User: The target is a type II toxin-antitoxin system RelE/ParE family toxin from Erysipelotrichales.

Target sequence: MDLNYRILYTDSAIDDLDKILSYLSGYKNPFILIKLKHDIDENLERIRLHPKSHPVILKRHQYEYRKLIICHYIFVYFVDSANKEITIFRIFHELEDYQNRLGTTNDY

Starting nanobody, numbered sequentially: QLQLVESGGGLVQAGGSMRLSCAASGSFRKARFGWHRQAPGKQRELVAAIVLIFTSYDDSVKGRFTISRDNTKNTVYLQMNSLKVEDTAVYYCARSRGAGGRPAYWGQGTQVTVSS

The predicted pose of the binder on its target:
């Protein structure tokens, strides 16, 4: 099956991810970062094949925001079926108040 | 003013290898870069993309092509191995306007021709 969906990121999501990677790169055990990269790659490949397989947690304007849990992180994403795009909107640590944080994000 | 300059294209025999380079002005470590290609009479298609340490590939090139970047040289690469005649196209480097969005800036393109 050809890869139909491409993964995009909002500016905020890239900032979230960069902070996570920077934090984890400070540990002396490199396995932590390698494992997270592997889990992210695997889960992103899975949602390319099944974009709407995770529950909707918020509807705003034209988008249904879905929650994907990878390790200790919550990836919030939405799907644009017409353009075959999956946009990672924000990435939170599982202990964050992500519902409040979603209400203050300037992207979409 | 952001500019993207591709280089490294040319003629190669099937089964051969080639490495494309894309020199970018304006160092945006967080930007999403992609390589796209357009064969004669076909639409431009995404081949590979990179953002931070994360890469993705079109199924037709998985295992044969590798996208990478060198932040010290502000350059994105496409290593193409096991080339096929079907890989013949003009290859374009593209960059998002923001950190991870759709392509907004394009290079001039570099021709890759794979002979049998």
């Amino acid at each position: 099956m050809d890869l139909n969906y491409r993964i995009l990121y909002t500016d905020s999501a890239i900032d979230d991810l960069d902070k996570i990677l920077s934090y984890l790169s400070g540990y002396k055990n490199p396995f932590i970062l390698i494992k997270l990269k592997h889990d992210i790659d695997e889960n992103l490949e899975r949602i390319r094949l099944h974009p709407k397989s995770h529950p909707v947690i918020l509807k705003r304007h034209q988008y249904e925001y879905r929650k994907l849990i990878i390790c200790h992180y919550i990836f919030v994403y939405f799907v644009d079926s017409a353009n075959k795009e999956i946009t990672i909107f924000r990435i939170f640590h599982e202990l964050e108040d992500y519902q409040n944080r979603l209400g203050t994000t300037n992207d979409y | 003013q952001l500019q993207l300059v591709e280089s490294g294209g040319g003629l190669v025999q099937a089964g051969g290898s080639m490495r494309l380079s894309c020199a970018a002005s304006g160092s945006f470590r967080k930007a999403r870069f992609g390589w796209h290609r357009q064969a004669p009479g076909k639409q431009r298609e995404l081949v590979a993309a990179i953002v931070l340490i994360f890469t993705s590939y079109d199924d037709s090139v998985k295992g044969r092509f590798t996208i990478s970047r060198d932040n010290t040289k502000n350059t994105v690469y496409l290593q193409m191995n096991s080339l096929k005649v079907e890989d013949t196209a003009v290859y374009y480097c593209a960059r998002s306007r923001g950190a991870g969005g759709r392509p907004a800036y394009w290079g001039q393109g570099t021709q890759v021709t794979v002979s049998s």

Reply: All structures and binding outcomes discussed here are computed predictions, not measurements.

User: What happens with the binder's Ser56 to Arg in CDR2 and Gly101 to Ile in CDR3?

Reply: Predicted affinity is much lower. Ser56 has no stable contact, whereas Arg56 sits near the target's Arg48 and may repel it. Ile101 presses against target Arg6 and Leu8, but the binder shifts, losing salt bridges to Asp18 and Glu45. The starting design remains the baseline.

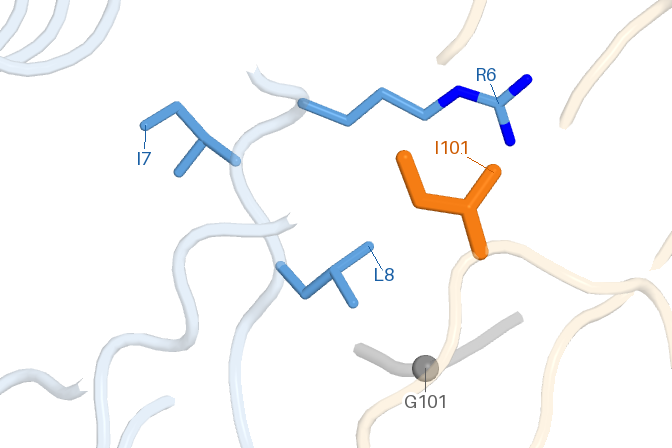
Gly101 to Ile in the new pose, with the old residue overlaid in gray, the new one in orange, and target Arg6, Ile7 and Leu8 in blue. These views use one predicted model apiece and draw its polar contacts as dashes; the text goes by what most predictions agree on, which may be fewer bonds.

User: What about Leu52 to Phe, Phe54 to Trp and Ser56 to Glu, all in CDR2?

Reply: These are expected to reduce affinity greatly. In the baseline, Leu52 and Phe54 share a hydrophobic patch around Leu17 and Leu21 on a target helix. Larger rings may crowd it, though the variant cannot be placed reliably.

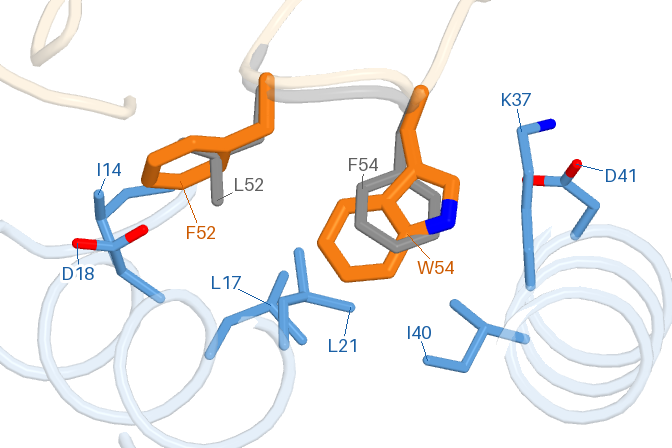
Phe54 to Trp and Leu52 to Phe, overlaid on the baseline pose near target Leu17, Leu21 and Ile40.

User: And Lys30 to Phe in CDR1, with Ile53 to Glu and Gly101 to Leu?

Reply: Predicted affinity is far lower, and the binding position is uncertain. Phenylalanine cannot reproduce Lys30's salt bridges to target Asp15 and Asp18, while glutamate puts a charge where Ile53 rests against target Leu21 and Lys37. Either could hurt.

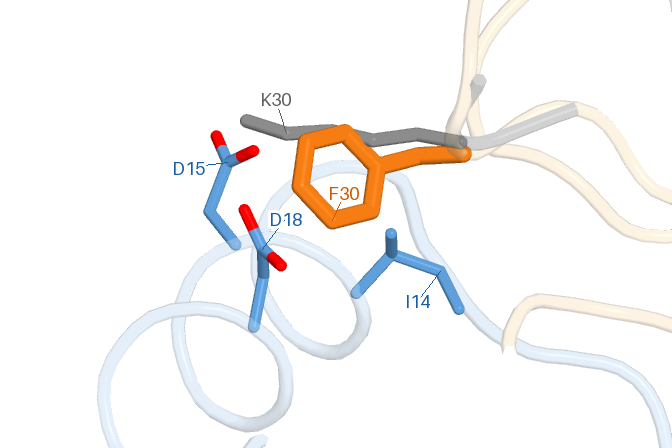
Lys30 to Phe, overlaid on the baseline pose beside target Ile14, Asp15 and Asp18.

User: How do Arg29 to Ser, Phe54 to Val and Ala104 to Asp fare?

Reply: Predicted affinity is about the same, so the baseline stays. Arg29's salt bridge to target Asp18 disappears, and Val54 keeps only Ile40 among the ring's close partners. Position 104 makes no lasting contact either way. The binder shifts, and its Arg32 gains bonds to target Tyr9 and Asp11, perhaps offsetting the losses.

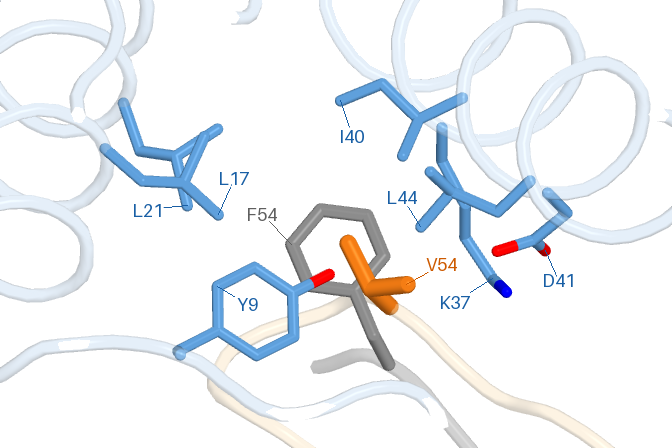
Phe54 to Val among target Leu17, Leu21, Lys37 and Ile40.

User: What does Phe54 to Trp do alongside Arg102 to Asn?

Reply: The pair is expected to reduce affinity sharply. Asn102 gives up a CDR3 salt bridge to target Glu85, though it also removes a like charge near Arg6. Tryptophan may be too large for Phe54's site, but without a dependable model neither replacement can be singled out.

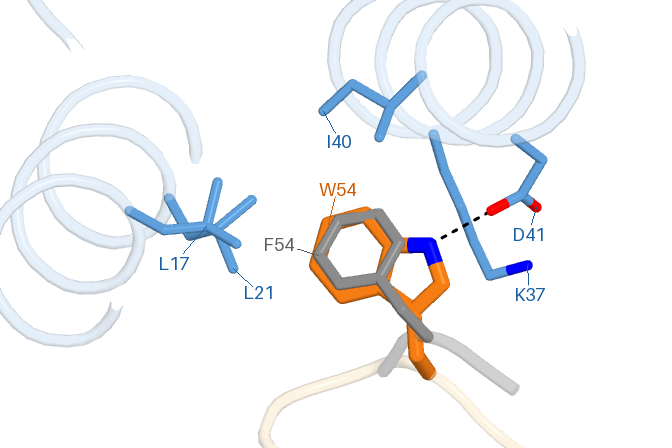
Phe54 to Trp beside target Leu17, Leu21, Lys37 and Ile40.

User: What about Lys30 to Trp with Ala99 to Gln?

Reply: Predicted affinity is much lower, with no clear binding arrangement. Tryptophan lacks the positive charge that pairs Lys30 with the target's aspartates. Glutamine may also disturb Ala99's close fit against target Asp11 and Ile14.

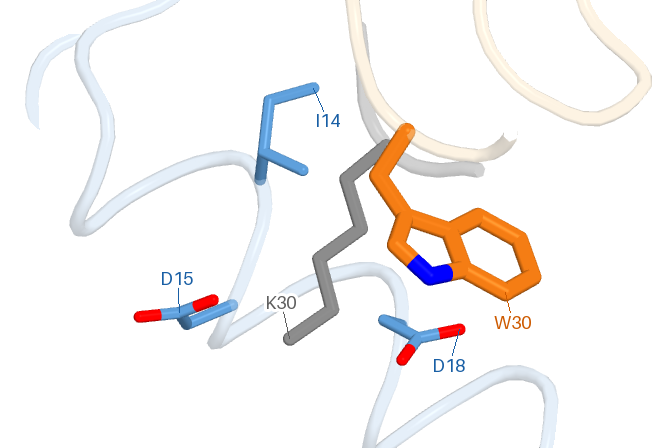
Lys30 to Trp, superimposed on the baseline pose near target Ile14, Asp15 and Asp18.

User: And Gly100 to Met with Gly101 to Ala, within CDR3?

Reply: These leave predicted affinity essentially unchanged and are not kept. Gly100's backbone hydrogen bond to Tyr9 on the target's strand is lost, while Ala101's backbone bonds to Arg6. As the binder moves, Arg32 gains a salt bridge and Lys30 loses one, suggesting an even trade.

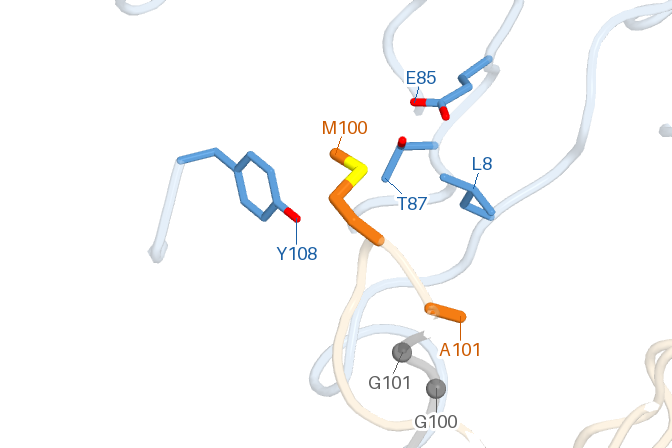
Gly100 to Met and Gly101 to Ala near target Leu8 and Glu85, with the old binder overlaid on the new pose.

User: How about Ser56 to Trp and Gly100 to Leu?

Reply: Predicted affinity is lower. Trp56 only grazes target Arg48, and Leu100 brushes Leu8 and Tyr108. Position 100's backbone bond to target Tyr9 and Lys30's salt bridge to Asp18 both go, and new contacts from binder Arg32 apparently fall short of compensating.

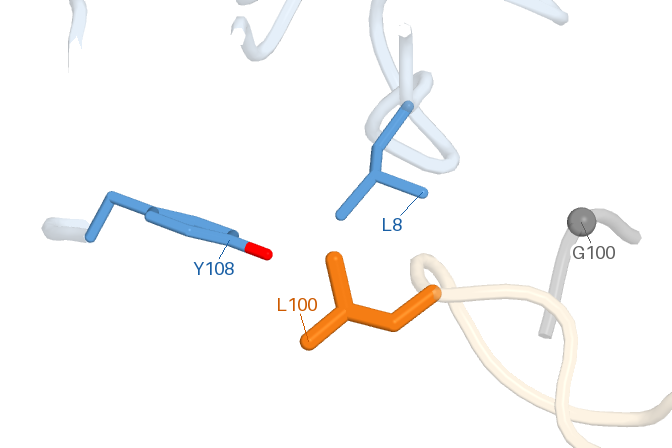
Gly100 to Leu near target Leu8 and Tyr108, with the old binder overlaid on the new pose.

User: What follows from Arg29 to Tyr and Lys30 to Trp?

Reply: Together they are expected to reduce affinity severely. Both original CDR1 residues form salt bridges to target Asp18, and Lys30 also reaches Asp15. Removing both charges from this acidic patch is a plausible cause, although the new contacts are unresolved.

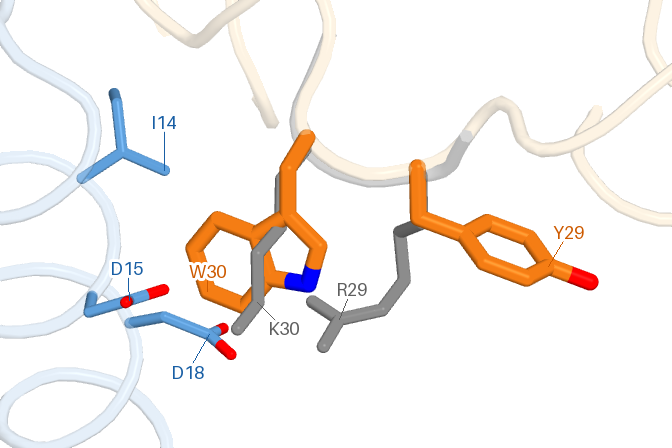
Lys30 to Trp and Arg29 to Tyr, overlaid on the baseline pose by target Asp15 and Asp18.

User: And Arg29 to Phe with Val51 to Ile?

Reply: Predicted affinity is far lower, and the complex is not modelled convincingly. Phe29's side chain offers target Asp18 no polar partner. Val51 lies against target Tyr9 and Ile14, where even slightly more bulk might not fit.

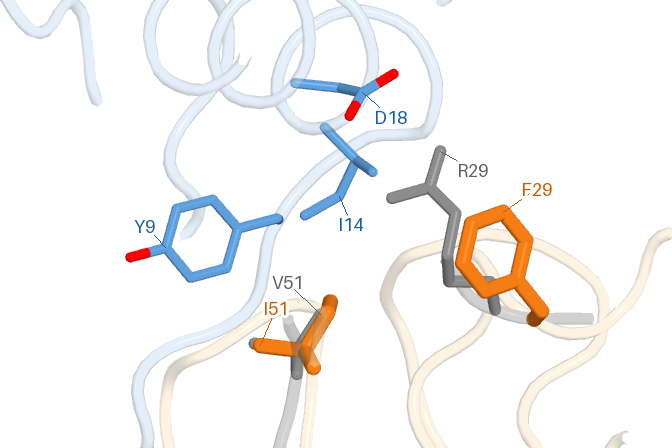
Val51 to Ile and Arg29 to Phe with target Tyr9, Ile14 and Asp18.

User: What about Arg32 to Phe, Leu52 to Arg and Tyr57 to Leu?

Reply: This variant has much lower predicted affinity and no reliable placement. Arg52 brings a charge to leucine's site against target Ile14, Leu17 and Leu21, probably a poor match. Arg32's contact with target Leu8 may suffer too, while Tyr57 has no stable contact to lose.

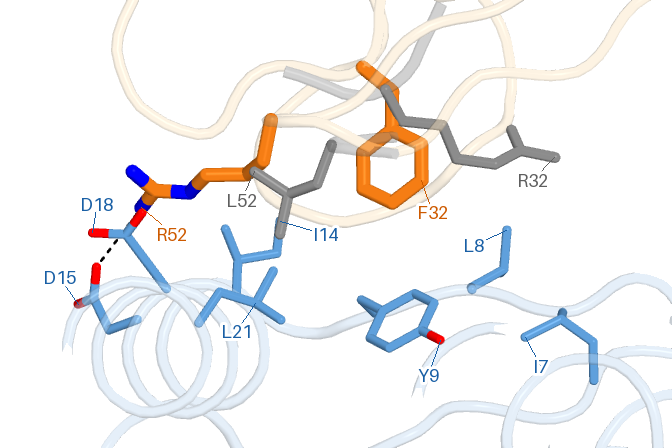
Leu52 to Arg and Arg32 to Phe near target Leu8, Ile14 and Leu21.

User: How do Val51 to Tyr and Phe54 to Tyr do?

Reply: They are expected to reduce affinity greatly. Both original side chains meet largely nonpolar target surface, Val51 at Tyr9 and Ile14, and Phe54 around Leu17 and Ile40. Added bulk and hydroxyl groups may be hard to bury there, though the resulting geometry is uncertain.

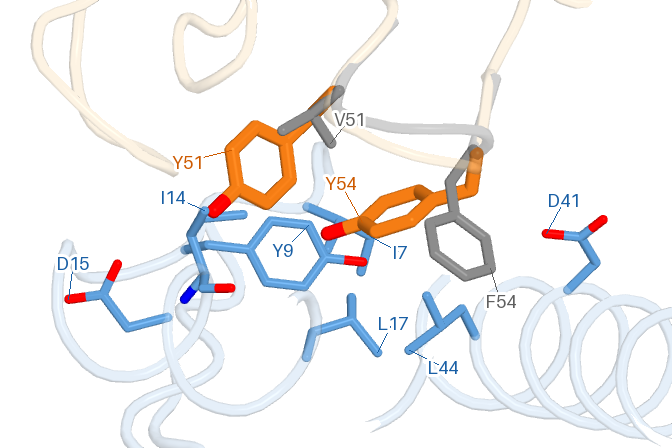
Phe54 to Tyr and Val51 to Tyr, superimposed on the baseline pose near target Tyr9, Ile14 and Leu17.

User: What about Phe54 to Ala with Ala99 to Ser?

Reply: Predicted affinity is higher, and this becomes the baseline. Both new residues touch the target only lightly, giving up closer contacts. However, binder Ile53 and Thr55 now hydrogen-bond to target Lys37, and Thr55's backbone bonds to Asp41. Removing the ring may let CDR2 settle against that helix, though Ser99's share cannot be separated.

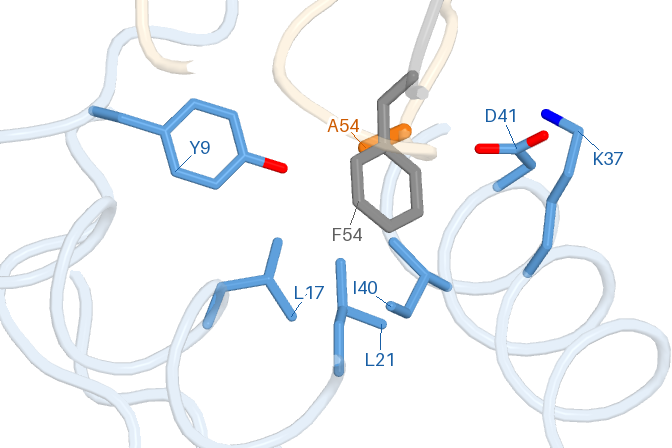
Phe54 to Ala among target Tyr9, Lys37, Ile40 and Asp41.

User: And Arg29 to Ser, Ala54 to Phe and Ser99 to Gly?

Reply: That combination is expected to reduce affinity. Phe54 regains its hydrophobic contacts, but the hydrogen bonds to target Lys37 vanish, suggesting that the ring competes with them. Ser29 also forfeits the salt bridge to target Asp18, and Gly99 makes only glancing contact.

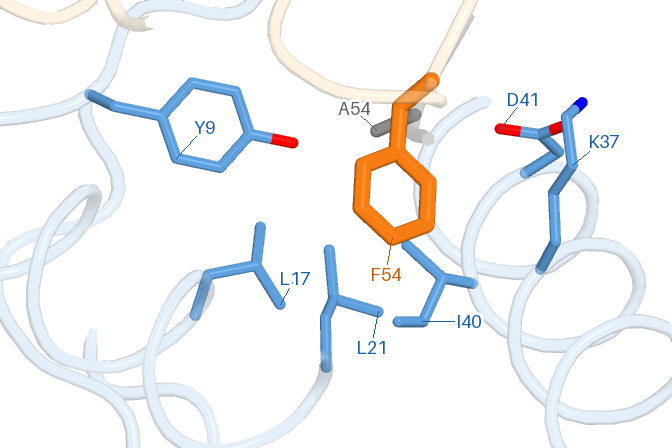
Ala54 to Phe among target Leu17, Leu21, Lys37 and Ile40.

User: What happens with Arg29 to Tyr and Ser56 to Thr?

Reply: They are expected to enhance affinity, and both join the baseline. Tyr29 exchanges the salt bridge to target Asp18 for a hydrogen bond and close packing. Thr56, with its extra methyl group, nestles against target Ile7 and Arg48, where serine has no lasting contact. Either or both could explain the gain.

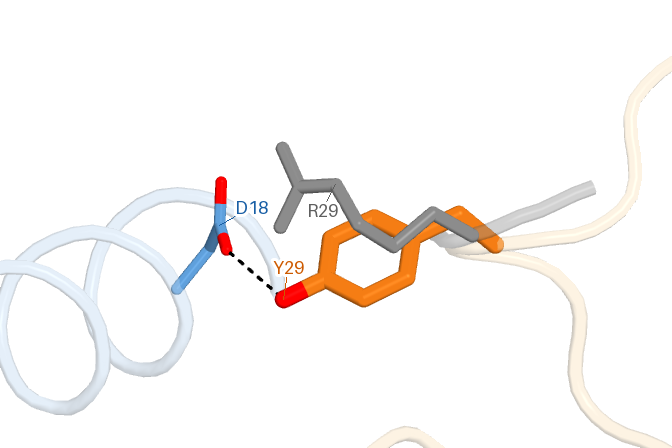
Arg29 to Tyr beside target Asp18.

User: How about Tyr29 to Leu, Val51 to Leu and Leu52 to Tyr?

Reply: Predicted affinity is much lower, with no trustworthy binding geometry. Leu29 cannot supply tyrosine's hydrogen bond to target Asp18. The larger residues at 51 and 52 may also overfill the target surface around Ile14 and Leu17.

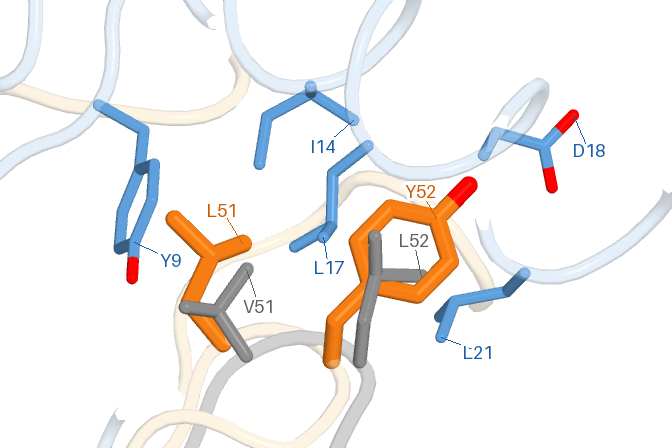
Leu52 to Tyr and Val51 to Leu near target Tyr9, Ile14, Leu17 and Leu21.

User: And Arg32 to Glu with Gly100 to Thr?

Reply: Here predicted affinity is lower. Arg32 bonds to the backbone of target Ile7 and leans on Leu8, whereas Glu32 merely skims Ile7. Thr100 loses glycine's backbone bond to target Tyr9. The hold on this strand seems to loosen, despite a new bond from binder Gly101 to Arg6.

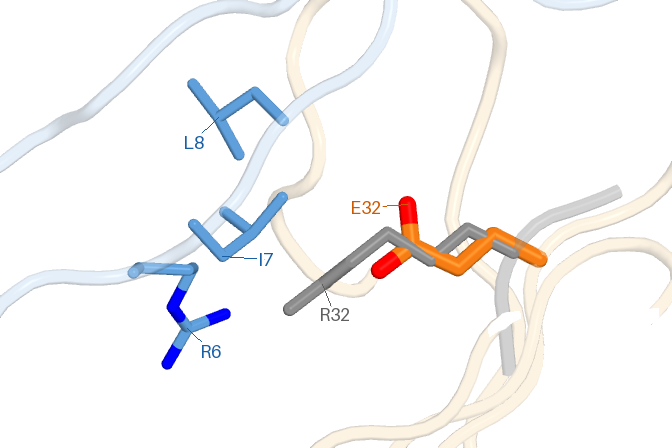
Arg32 to Glu beside target Arg6, Ile7 and Leu8.

User: What about Val51 to Leu, Ala54 to Asn and Gly101 to Ile?

Reply: These are expected to reduce affinity sharply. Each adds bulk next to the target: position 51 at Tyr9 and Ile14, 54 near Ile40 and Asp41, and 101 by Leu8. Crowding is possible, but the model is too uncertain to locate a cause.

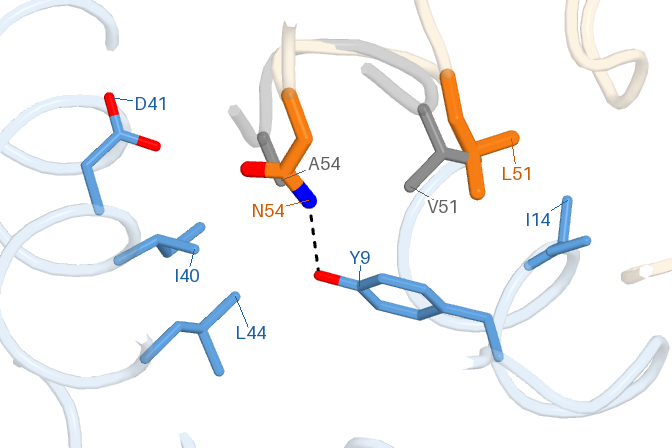
Ala54 to Asn and Val51 to Leu near target Tyr9, Ile14, Ile40 and Asp41.

User: How do Gly98 to Pro, Gly100 to Thr and Ala104 to Asp fare?

Reply: Predicted affinity is higher, and all three enter the baseline. Gly98 only brushes target Asp11, whereas Pro98 rests on Ile14 and pairs backbones with Tyr9. Thr100 loses its backbone bond to Tyr9, but binder Ser99 gains one, and Asp104 has no stable contact. Proline may stiffen CDR3 in this new alignment, which apparently outweighs contacts lost by binder Arg32 and Val51, though no replacement is isolated.

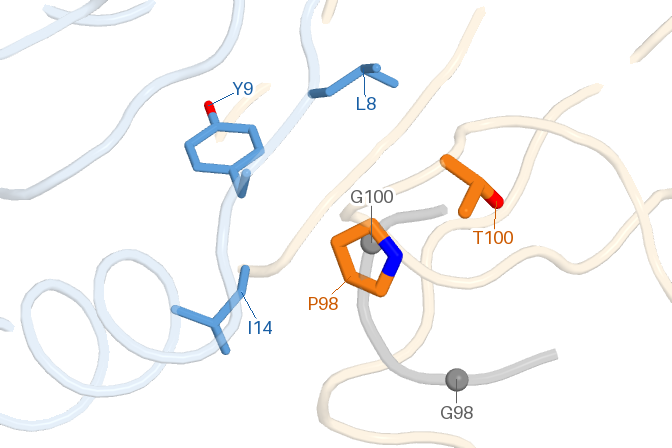
Gly100 to Thr and Gly98 to Pro near target Leu8, Tyr9 and Ile14, with the old binder overlaid on the new pose.

User: Which design is best overall?

Reply: That last variant, with a confidently modelled interface and far higher predicted affinity than the start. It carries Arg29 to Tyr, Phe54 to Ala, Ser56 to Thr, Gly98 to Pro, Ala99 to Ser, Gly100 to Thr and Ala104 to Asp.

Its sequence is: QLQLVESGGGLVQAGGSMRLSCAASGSFYKARFGWHRQAPGKQRELVAAIVLIATTYDDSVKGRFTISRDNTKNTVYLQMNSLKVEDTAVYYCARSRPSTGRPDYWGQGTQVTVSS

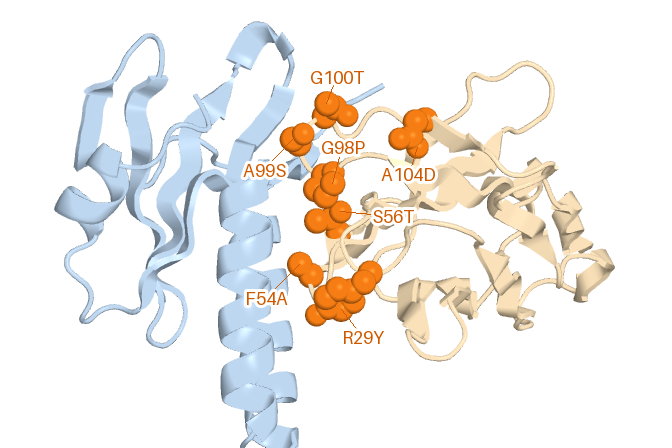
The whole final complex, with the target pale blue, the binder pale orange and side chains that differ from the start as orange spheres.

User: So what does this target want from a binder?

Reply: At the target's acidic Asp15 and Asp18, the predictions favor a positive Lys30 and a hydrogen-bond donor such as tyrosine at binder position 29. Against target Tyr9, Ile14, Leu17 and Leu21, they favor the modest aliphatic side chains of Val51, Leu52 and Ile53.

A small residue at 54 accompanies CDR2 hydrogen bonds to target Lys37 and Asp41. Threonine at 56 suits target Arg48, and framework Lys62 pairs with Glu45. In CDR3, backbone bonding to the target's strand is favored, with Pro98 and Ser99 meeting Tyr9, and Gly101 meeting Arg6.

The predictions disfavor aromatics at 30, larger residues at 51 and 52, bulky rings at 54, arginine at 56 and glutamate at 32. Because every variant combines replacements, these preferences remain inferences.